# Substitutions in a nanobody against a (2Fe-2S)-binding protein

The target was a (2Fe-2S)-binding protein from Pseudomonadota.

Target sequence: MPDIRFIHPDGREDGFEAPDGVSLMQAATGFGVDGIIAECGGSAICATCHVYVEPRWVDRLPPPDDNEQALLDNTAAERRPTSRLSCQIRLGPELQGLTVHVPERQT

Starting nanobody: EVQLVESGGGLVQPGRSLTLSCAASGFTFSISVMGWYRQAPGKQRELVAAILGEMLKRADSVKGRFTISRDNAKNSIYLQMNSLRPEDTALYYCAAREAGATEFSYWGQGTQVTVSS

Backbone model:
């Protein structure tokens, strides 16, 4: 079960252990991480589960598909090269210690 | 009516183990977040561990020593506490909330754990 960590804009951290195959969004919303709204529940039709992936982890993720790329252009906070939708990040053993930053807003 | 009933507390020597149990009723157990909080005299209540499905959250101070688990058939969660220290002395509460909520809405009465030589 990989350990995952969300870092908030104010420096607070939320850490979880999740089984393989759970999305990063599911872990965050299940435990009530502030700033992850996920209005569409992970159906890949909204951009309210936006996170910034720490640079050392970016290359370990599959690249975003065309749908995710289009949604990332419409996030409330600034899109950065590290931006991903957390519902599109599926957890696995290779992501042990994954760290992401929560944007200041999702709407 | 929601009920959370803790058991398994007691007086133990440092380095020993205890298992706490919490039996739950009156809500949909399998899709709820269940957790253990503790409060020492003069301190704020703090999260020890929480479980939702197979996902876990544990306080850094108990990682490697405490394990939370659930049994959906018995509507129960457990806290296995190993290598107990005097600093673990507290009233331990079982708590529950709906997934996605930010605050725990349901609380048990607590079970006392005292670790002293």
């Amino acid at each position: 079960m990989p350990d995952i960590r969300f870092i908030h804009p104010d420096g607070r951290e939320d850490g979880f252990e999740a089984p393989d195959g759970v999305s990063l969004m599911q872990a965050a919303t299940g435990f009530g991480v502030d700033g992850i709204i996920a209005e569409c529940g992970g159906s890949a039709i909204c951009a309210t589960c936006h996170v910034y992936v720490e640079p050392r982890w970016v290359d370990r993720l599959p690249p975003p598909d065309d749908n995710e790329q289009a949604l990332l252009d419409n996030t409330a906070a600034e899109r950065r090269p590290t931006s991903r939708l957390s519902c599109q990040i599926r957890l696995g053993p290779e992501l042990q210690g994954l760290t992401v930053h929560v944007p200041e807003r999702q709407t | 009516e929601v009920q959370l009933v803790e058991s398994g507390g007691g007086l133990v020597q440092p380095g020993r183990s205890l298992t706490l149990s919490c039996a739950a009723s009156g809500f949909t157990f399998s899709i709820s977040v269940m957790g253990w909080y503790r409060q020492a005299p003069g301190k704020q209540r703090e999260l020890v561990a929480a479980i939702l499905g197979e996902m876990l959250k544990r306080a850094d101070s108990v990682k490697g020593r405490f394990t939370i688990s659930r049994d959906n058939a018995k509507n129960s969660i457990y806290l296995q506490m190993n290598s107990l220290r005097p600093e673990d002395t507290a009233l331990y509460y079982c708590a529950a909330r709906e997934a996605g909520a930010t605050e725990f809405s349901y609380w048990g009465q607590g079970t006392q754990v005292t670790v002293s030589s």

All structures and outcomes here were computed rather than measured, so experiments might disagree.

## K57Q, T102K and S105P

In the starting binder, CDR2 Lys57 formed a salt bridge with target Asp14 and lay against Phe16 and Phe31. In CDR3, Thr102 grazed target Gly32 and Asp34, while Ser105 made no lasting contact. With K57Q, T102K and S105P, interaction was predicted to be favoured, and this variant became the current lead.

Gln57 kept both aromatic contacts but lost the salt bridge. Lys102 paired with target Asp34 and hydrogen-bonded to the Gly32 backbone. That new anchor may have outweighed the loss, though no substitution could be credited alone.

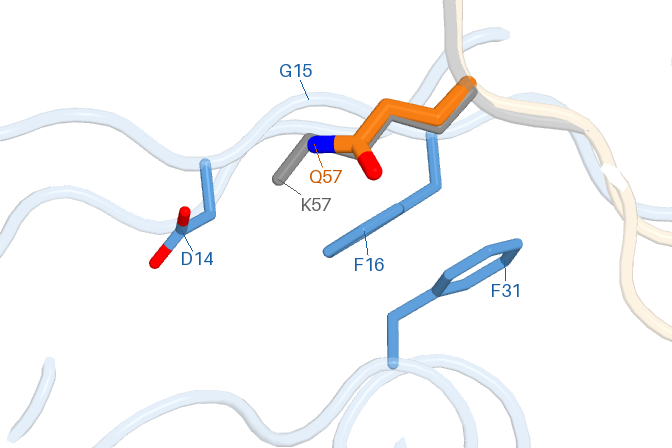
K57Q beside target Asp14, Phe16 and Phe31, with the old side chain gray, the new one orange and target residues blue. Only one of the repeated predictions is pictured each time, with dashes for its possible hydrogen bonds; the text counts only contacts that most of the models share.

## L52T and R97H

Binder Leu52 rested on target Gly30 and Phe31, and binder Arg97 hydrogen-bonded to the Phe31 backbone. After L52T and R97H, the modelled interface was far less stable, with no reliable placement of the binder. Both replacements are shorter and may have failed to reach the target helix.

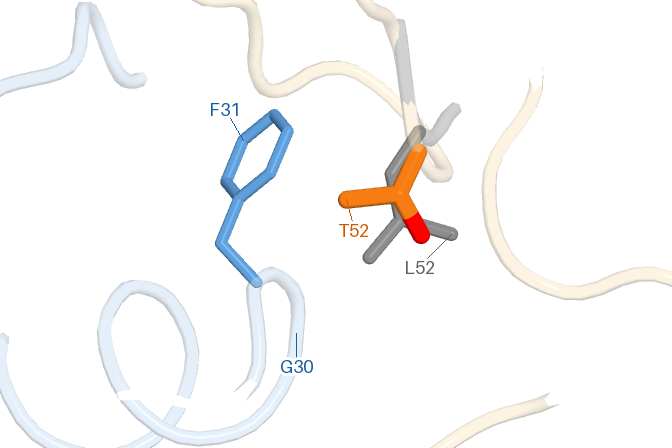
L52T near target Gly30 and Phe31.

## M55F and R58N

Binder Met55 nestled among target Ala18, Gln26, Ala27 and Phe31, while binder Arg58 paired with target Glu17. With M55F and R58N, the nanobody was predicted to bind far less readily, and its position was uncertain. A rigid ring might fit poorly where flexible methionine had sat, and asparagine could not preserve the salt bridge.

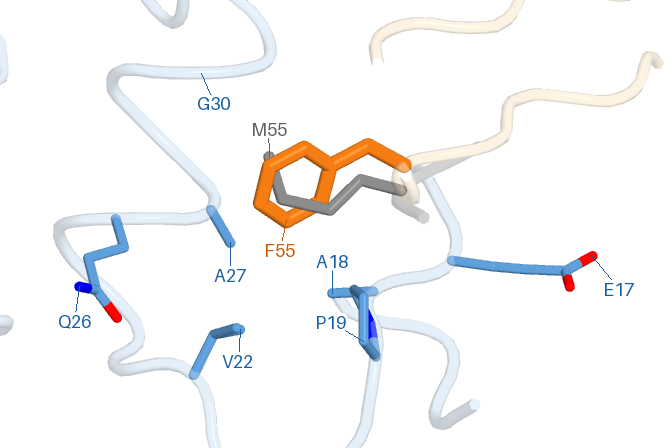
M55F among target Ala18, Gln26 and Ala27.

## L56N and Q57W

Binder Leu56 touched target Met1 and Glu17, sharing a backbone hydrogen bond with the latter. Binder Gln57 lay against target Phe16 and Phe31. Compared with the current lead, the computed outcome of L56N and Q57W was strongly negative. No dependable complex emerged, so lost nonpolar contact and crowding by tryptophan were only possible explanations.

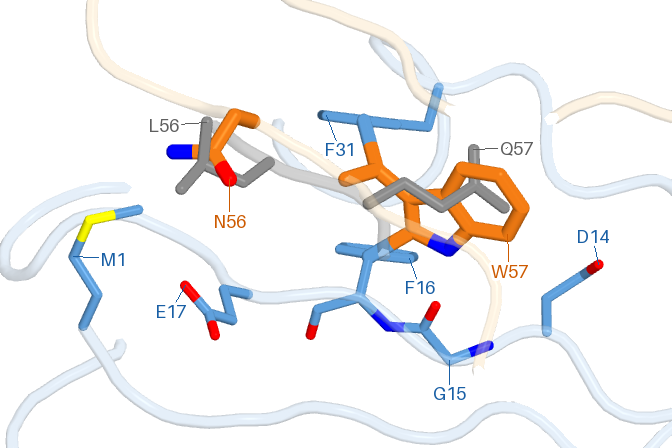
Q57W and L56N beside target Met1, Phe16, Glu17 and Phe31.

## Q57K and K102T

These substitutions restored two starting residues, replacing Gln57 on the target's phenylalanines and Lys102 at target Gly32 and Asp34. The predicted verdict was an impaired binder.

Lys57 regained its salt bridge to target Asp14, but Thr102 only brushed Gly32. Since binder Pro105 stayed, the Gln57 and Lys102 pair evidently mattered, perhaps because anchoring CDR3 was worth more than reaching Asp14.

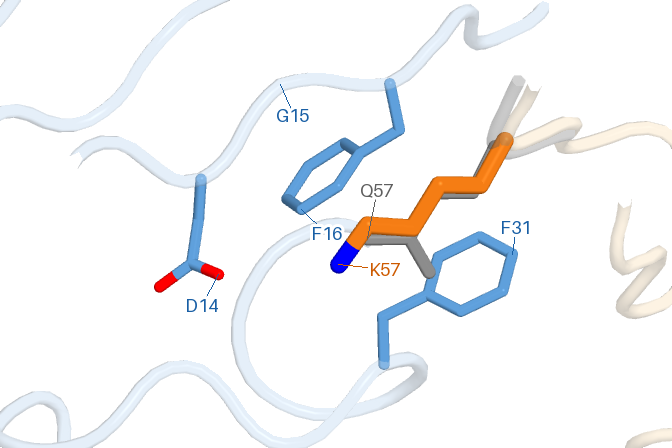
Q57K near target Asp14, Phe16 and Phe31.

## Q57H and K102R

The same binder positions changed again: Gln57, against target Phe16 and Phe31, became histidine, and Lys102, paired with target Asp34, became arginine. Interaction was predicted to be strongly disfavoured, and the binder could not be placed with confidence. Keeping a positive charge at 102 was not enough in this combination, though either substitution could have been responsible.

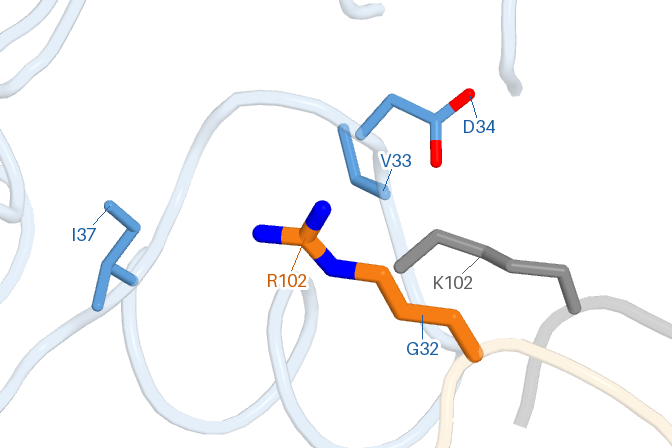
K102R beside target Gly32, Val33 and Asp34.

## L52Y, E54R and L56F

In CDR2, Leu52 contacted target Gly30 and Phe31, Glu54 met target Pro19, and Leu56 touched target Met1 and Glu17. After L52Y, E54R and L56F, the modelled interface was less stable.

All three replacements kept those contacts, and binder Gln57 gained a hydrogen bond to the target Gly15 backbone. However, binder Asp60 lost its salt bridge to target Arg5, and Lys102 no longer pressed against target Gly32. The larger side chains may have shifted how the binder sat.

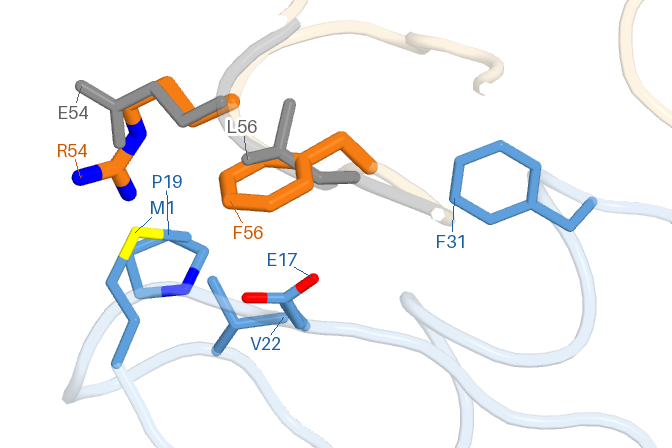
L56F and E54R near target Met1, Glu17 and Pro19.

## I51W, L56D and G100S

Binder Ile51 skimmed target Phe31, while Leu56 and Gly100 made backbone hydrogen bonds with target Glu17 and Gly30, respectively. With I51W, L56D and G100S, the nanobody was expected to bind far less readily, and no trustworthy arrangement emerged. Aspartate could have repelled Glu17, while the other substitutions might have distorted their loops.

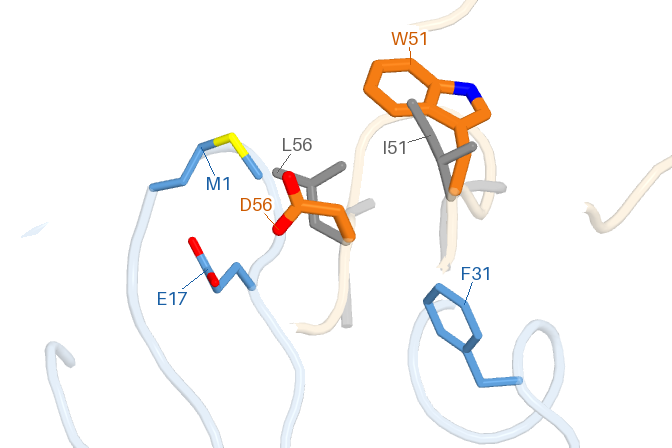
L56D and I51W overlaid on the current lead's pose, near target Met1, Glu17 and Phe31.

## L56V and R97W

Binder Leu56 lay along the target strand at Glu17, and binder Arg97 bonded to the target Phe31 backbone. Against the current lead, L56V and R97W were computed to be strongly negative for binding. The geometry was unresolved, but bulky tryptophan seemed unlikely to reproduce the hydrogen bond of a long, flexible arginine.

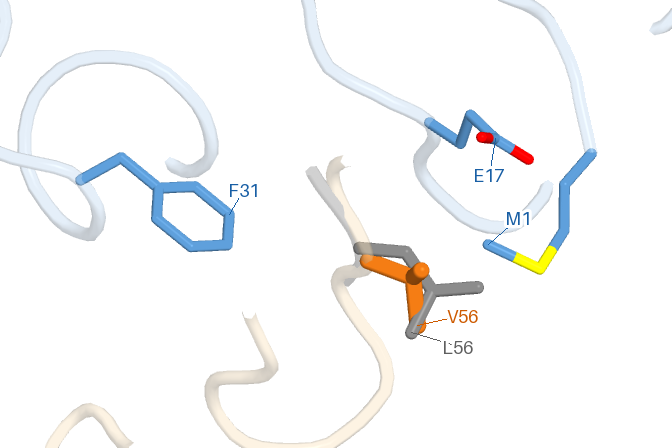
L56V overlaid on the current lead's pose, beside target Met1, Glu17 and Phe31.

## A50D, L56W and Q57I

Binder Ala50 lightly touched target Phe31, Leu56 met target Met1 and Glu17, and Gln57 covered target Phe16 and Phe31. For A50D, L56W and Q57I, the predicted verdict was a severely impaired binder, without a reliable binding position. Burying a carboxylate beside Phe31 was one plausible cost among the three changes.

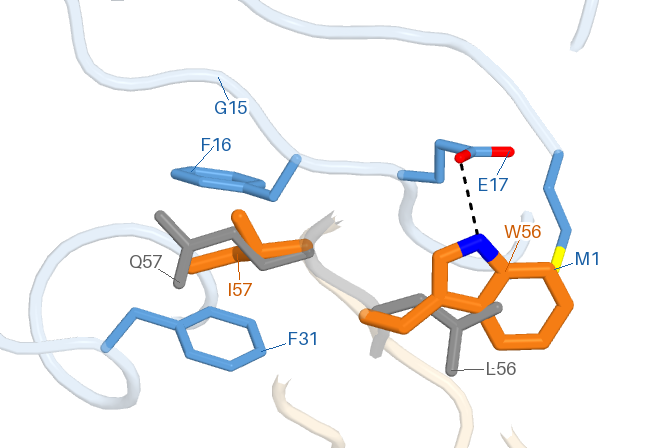
L56W and Q57I near target Met1, Phe16, Glu17 and Phe31.

## R58H and A99S

Binder Arg58 formed a salt bridge with target Glu17, and Ala99 made glancing contact with target Gly30. Under R58H and A99S, predicted interaction was essentially unaffected, and the current lead stayed.

His58 hydrogen-bonded to Glu17, Ser99 remained peripheral, and binder Lys102 lost its close fit against target Gly32. This suggested that position 58 did not need a salt bridge.

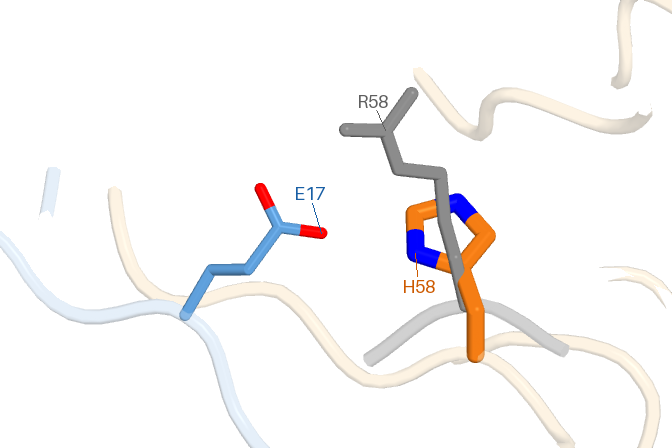
R58H beside target Glu17.

## L56P, A101E and K102T

Binder Leu56 bonded to the target Glu17 backbone, Ala101 brushed target Phe31 and Gly32, and Lys102 engaged target Gly32 and Asp34. After L56P, A101E and K102T, the modelled interface was far less stable, with no clear docking geometry.

Proline lacks a backbone NH and may have disrupted the strand pairing. The other substitutions made CDR3 more negative near the target's acidic Asp34.

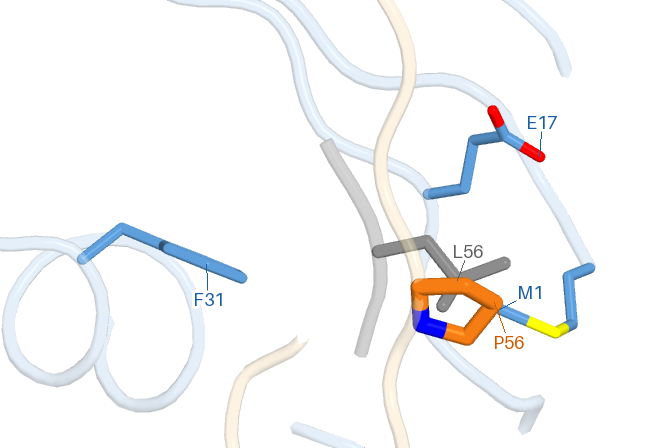
L56P overlaid on the current lead's pose, near target Met1, Glu17 and Phe31.

## G53D and R97K

Binder Gly53 had no persistent target contact, while Arg97 hydrogen-bonded to the target Phe31 backbone. With G53D and R97K, the nanobody was predicted to bind more readily, and both substitutions entered the current lead.

Lys97 kept that hydrogen bond, and binder Lys102 gained one to the backbone of target Val33. Asp53 made no steady contact. A slimmer residue at 97 may have let CDR3 settle better, although an indirect effect of Asp53 was also possible.

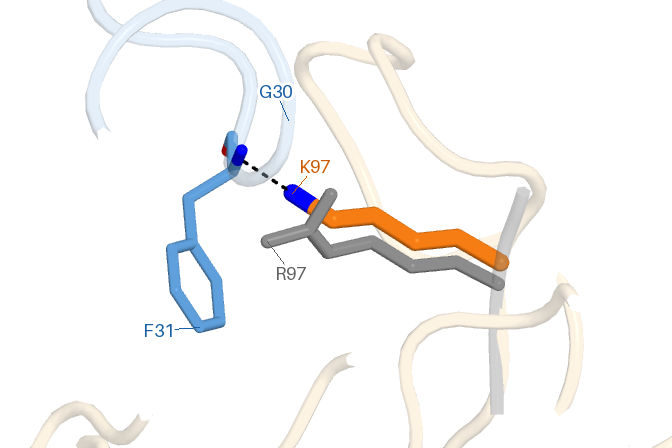
R97K beside target Gly30 and Phe31.

## Q57K and P105S

Binder Gln57 rested on target Phe16 and Phe31, whereas Pro105 had no regular partner on the target. Relative to the current lead, the computed outcome of Q57K and P105S was negative.

Lys57 recovered the salt bridge to target Asp14, but binder Leu56 lost its packing against target Glu17. Lysine may have disturbed its neighbour, or removing proline may have loosened CDR3.

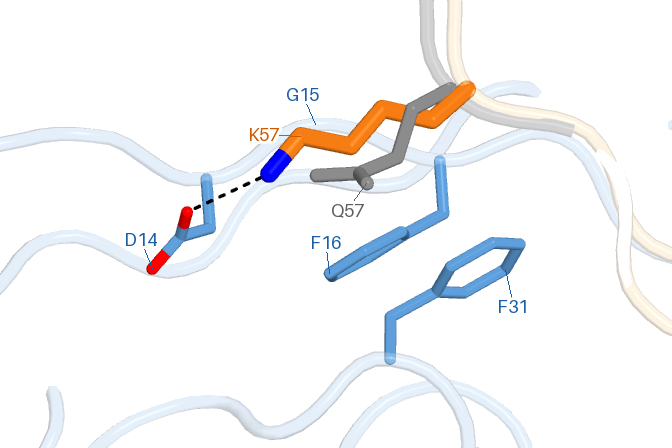
Q57K among target Asp14, Gly15, Phe16 and Phe31.

## V33A and R58A

The binder's Val33, in CDR1, sat against target Phe31, and Arg58 paired with target Glu17. The predicted verdict on V33A and R58A was a greatly impaired binder that could not be reliably positioned. Since histidine had been tolerated at 58, reduced hydrophobic cover for Phe31 seemed the likelier cause, though it was not isolated.

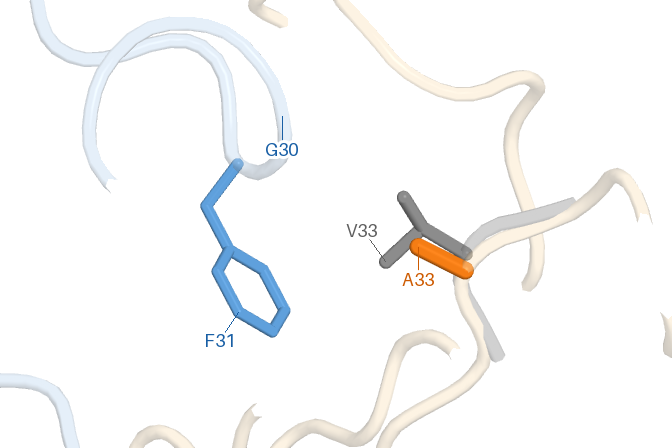
V33A near target Gly30 and Phe31.

## L56H and K97V

Binder Leu56 contacted target Met1 and Glu17, and Lys97 donated a hydrogen bond to the target Phe31 backbone. Under L56H and K97V, interaction was predicted to be heavily disfavoured, leaving no convincing complex. Valine's side chain cannot donate that bond, and histidine may have suited Met1 less well than leucine did.

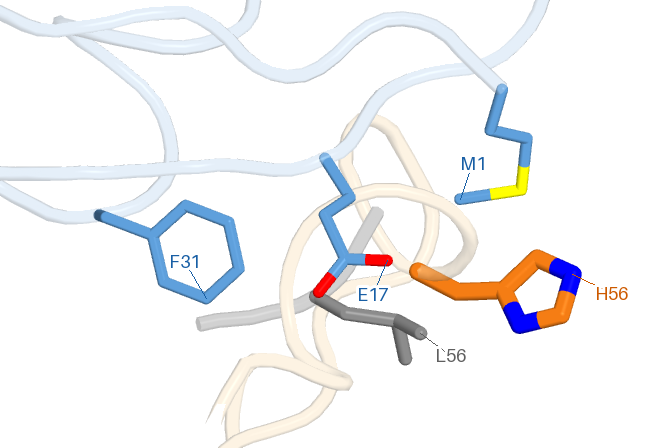
L56H overlaid on the current lead's pose, beside target Met1, Glu17 and Phe31.

## L56R and Q57K

Binder Leu56 lay against target Met1 and Glu17, with Gln57 next door on target Phe16 and Phe31. After L56R and Q57K, the modelled interface was less stable.

Arg56 kept the backbone bond and formed a salt bridge with Glu17, while Lys57 paired with target Asp14. Leucine's packing was gone, however. Charged groups must shed water to pair, so the new bridges may not have repaid that loss.

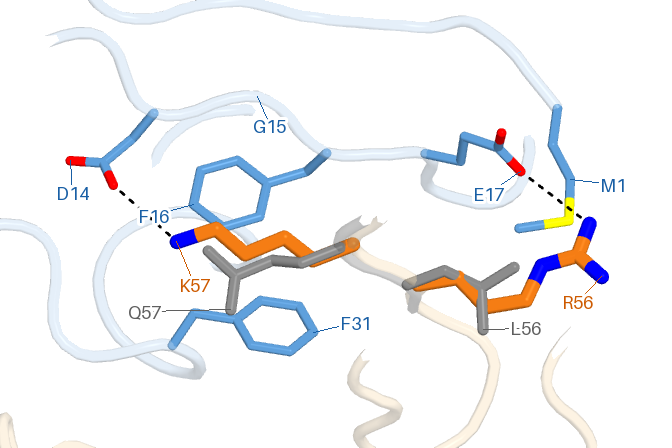
L56R and Q57K near target Met1, Asp14, Phe16 and Glu17.

## I31T and R58P

Binder Ile31, in CDR1, made no sustained target contact, and Arg58 held its salt bridge to target Glu17. With I31T and R58P, the nanobody was predicted to bind more readily, making this the current lead.

Pro58 now rested against Glu17, while binder Leu56 lost its packing there but kept the backbone bond. Thr31 had no steady partner. Proline may have stiffened the end of CDR2 in a useful shape, but the contacts alone did not explain the gain.

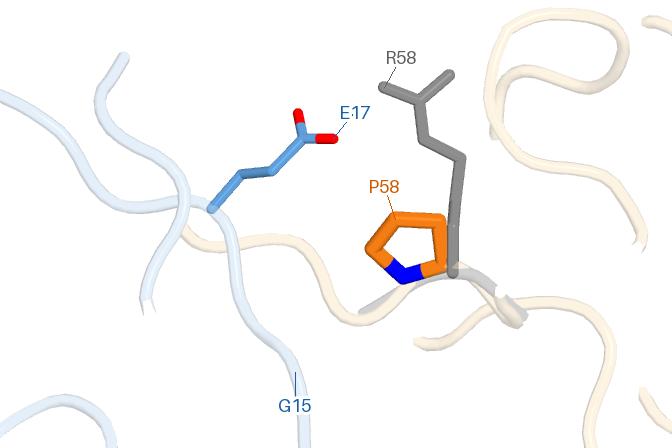
R58P beside target Gly15 and Glu17.

## The final design and what the predictions favour

The best design carried I31T, G53D, K57Q, R58P, R97K, T102K and S105P. It was predicted to be a far better binder than the start, with moderate confidence in its interface.

Final sequence: EVQLVESGGGLVQPGRSLTLSCAASGFTFSTSVMGWYRQAPGKQRELVAAILDEMLQPADSVKGRFTISRDNAKNSIYLQMNSLRPEDTALYYCAAKEAGAKEFPYWGQGTQVTVSS

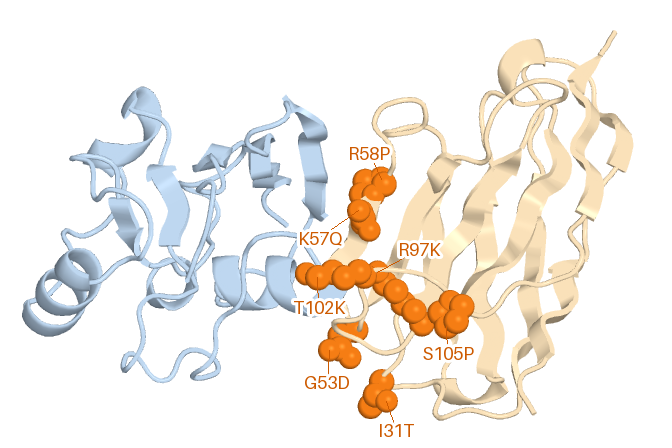
The final complex, with the target pale blue, the binder pale orange and side chains that differ from the start as orange spheres.

The predictions favoured a nonpolar cradle for target Phe31, built from binder Val33, Ala50, Leu52 and Met55, with neutral Gln57 spanning target Phe16 and Phe31. Along the target strand, they favoured Leu56, backbone-bonded to target Glu17, and accepted proline at 58. Framework Asp60 and Lys63 added salt bridges to target Arg5 and Asp3, respectively. In CDR3, the preferred set was Lys97, Gly100 and Lys102, which bonded to the target backbone from Gly30 to Val33, with Lys102 also reaching Asp34.

Because substitutions always came in groups, the cautions apply to combinations. Predicted binding fell in every variant that altered the cradle, replaced Leu56, Gln57 or Lys102, or put anything but lysine or arginine at 97. Trading close packing for extra salt bridges in CDR2 was also disfavoured.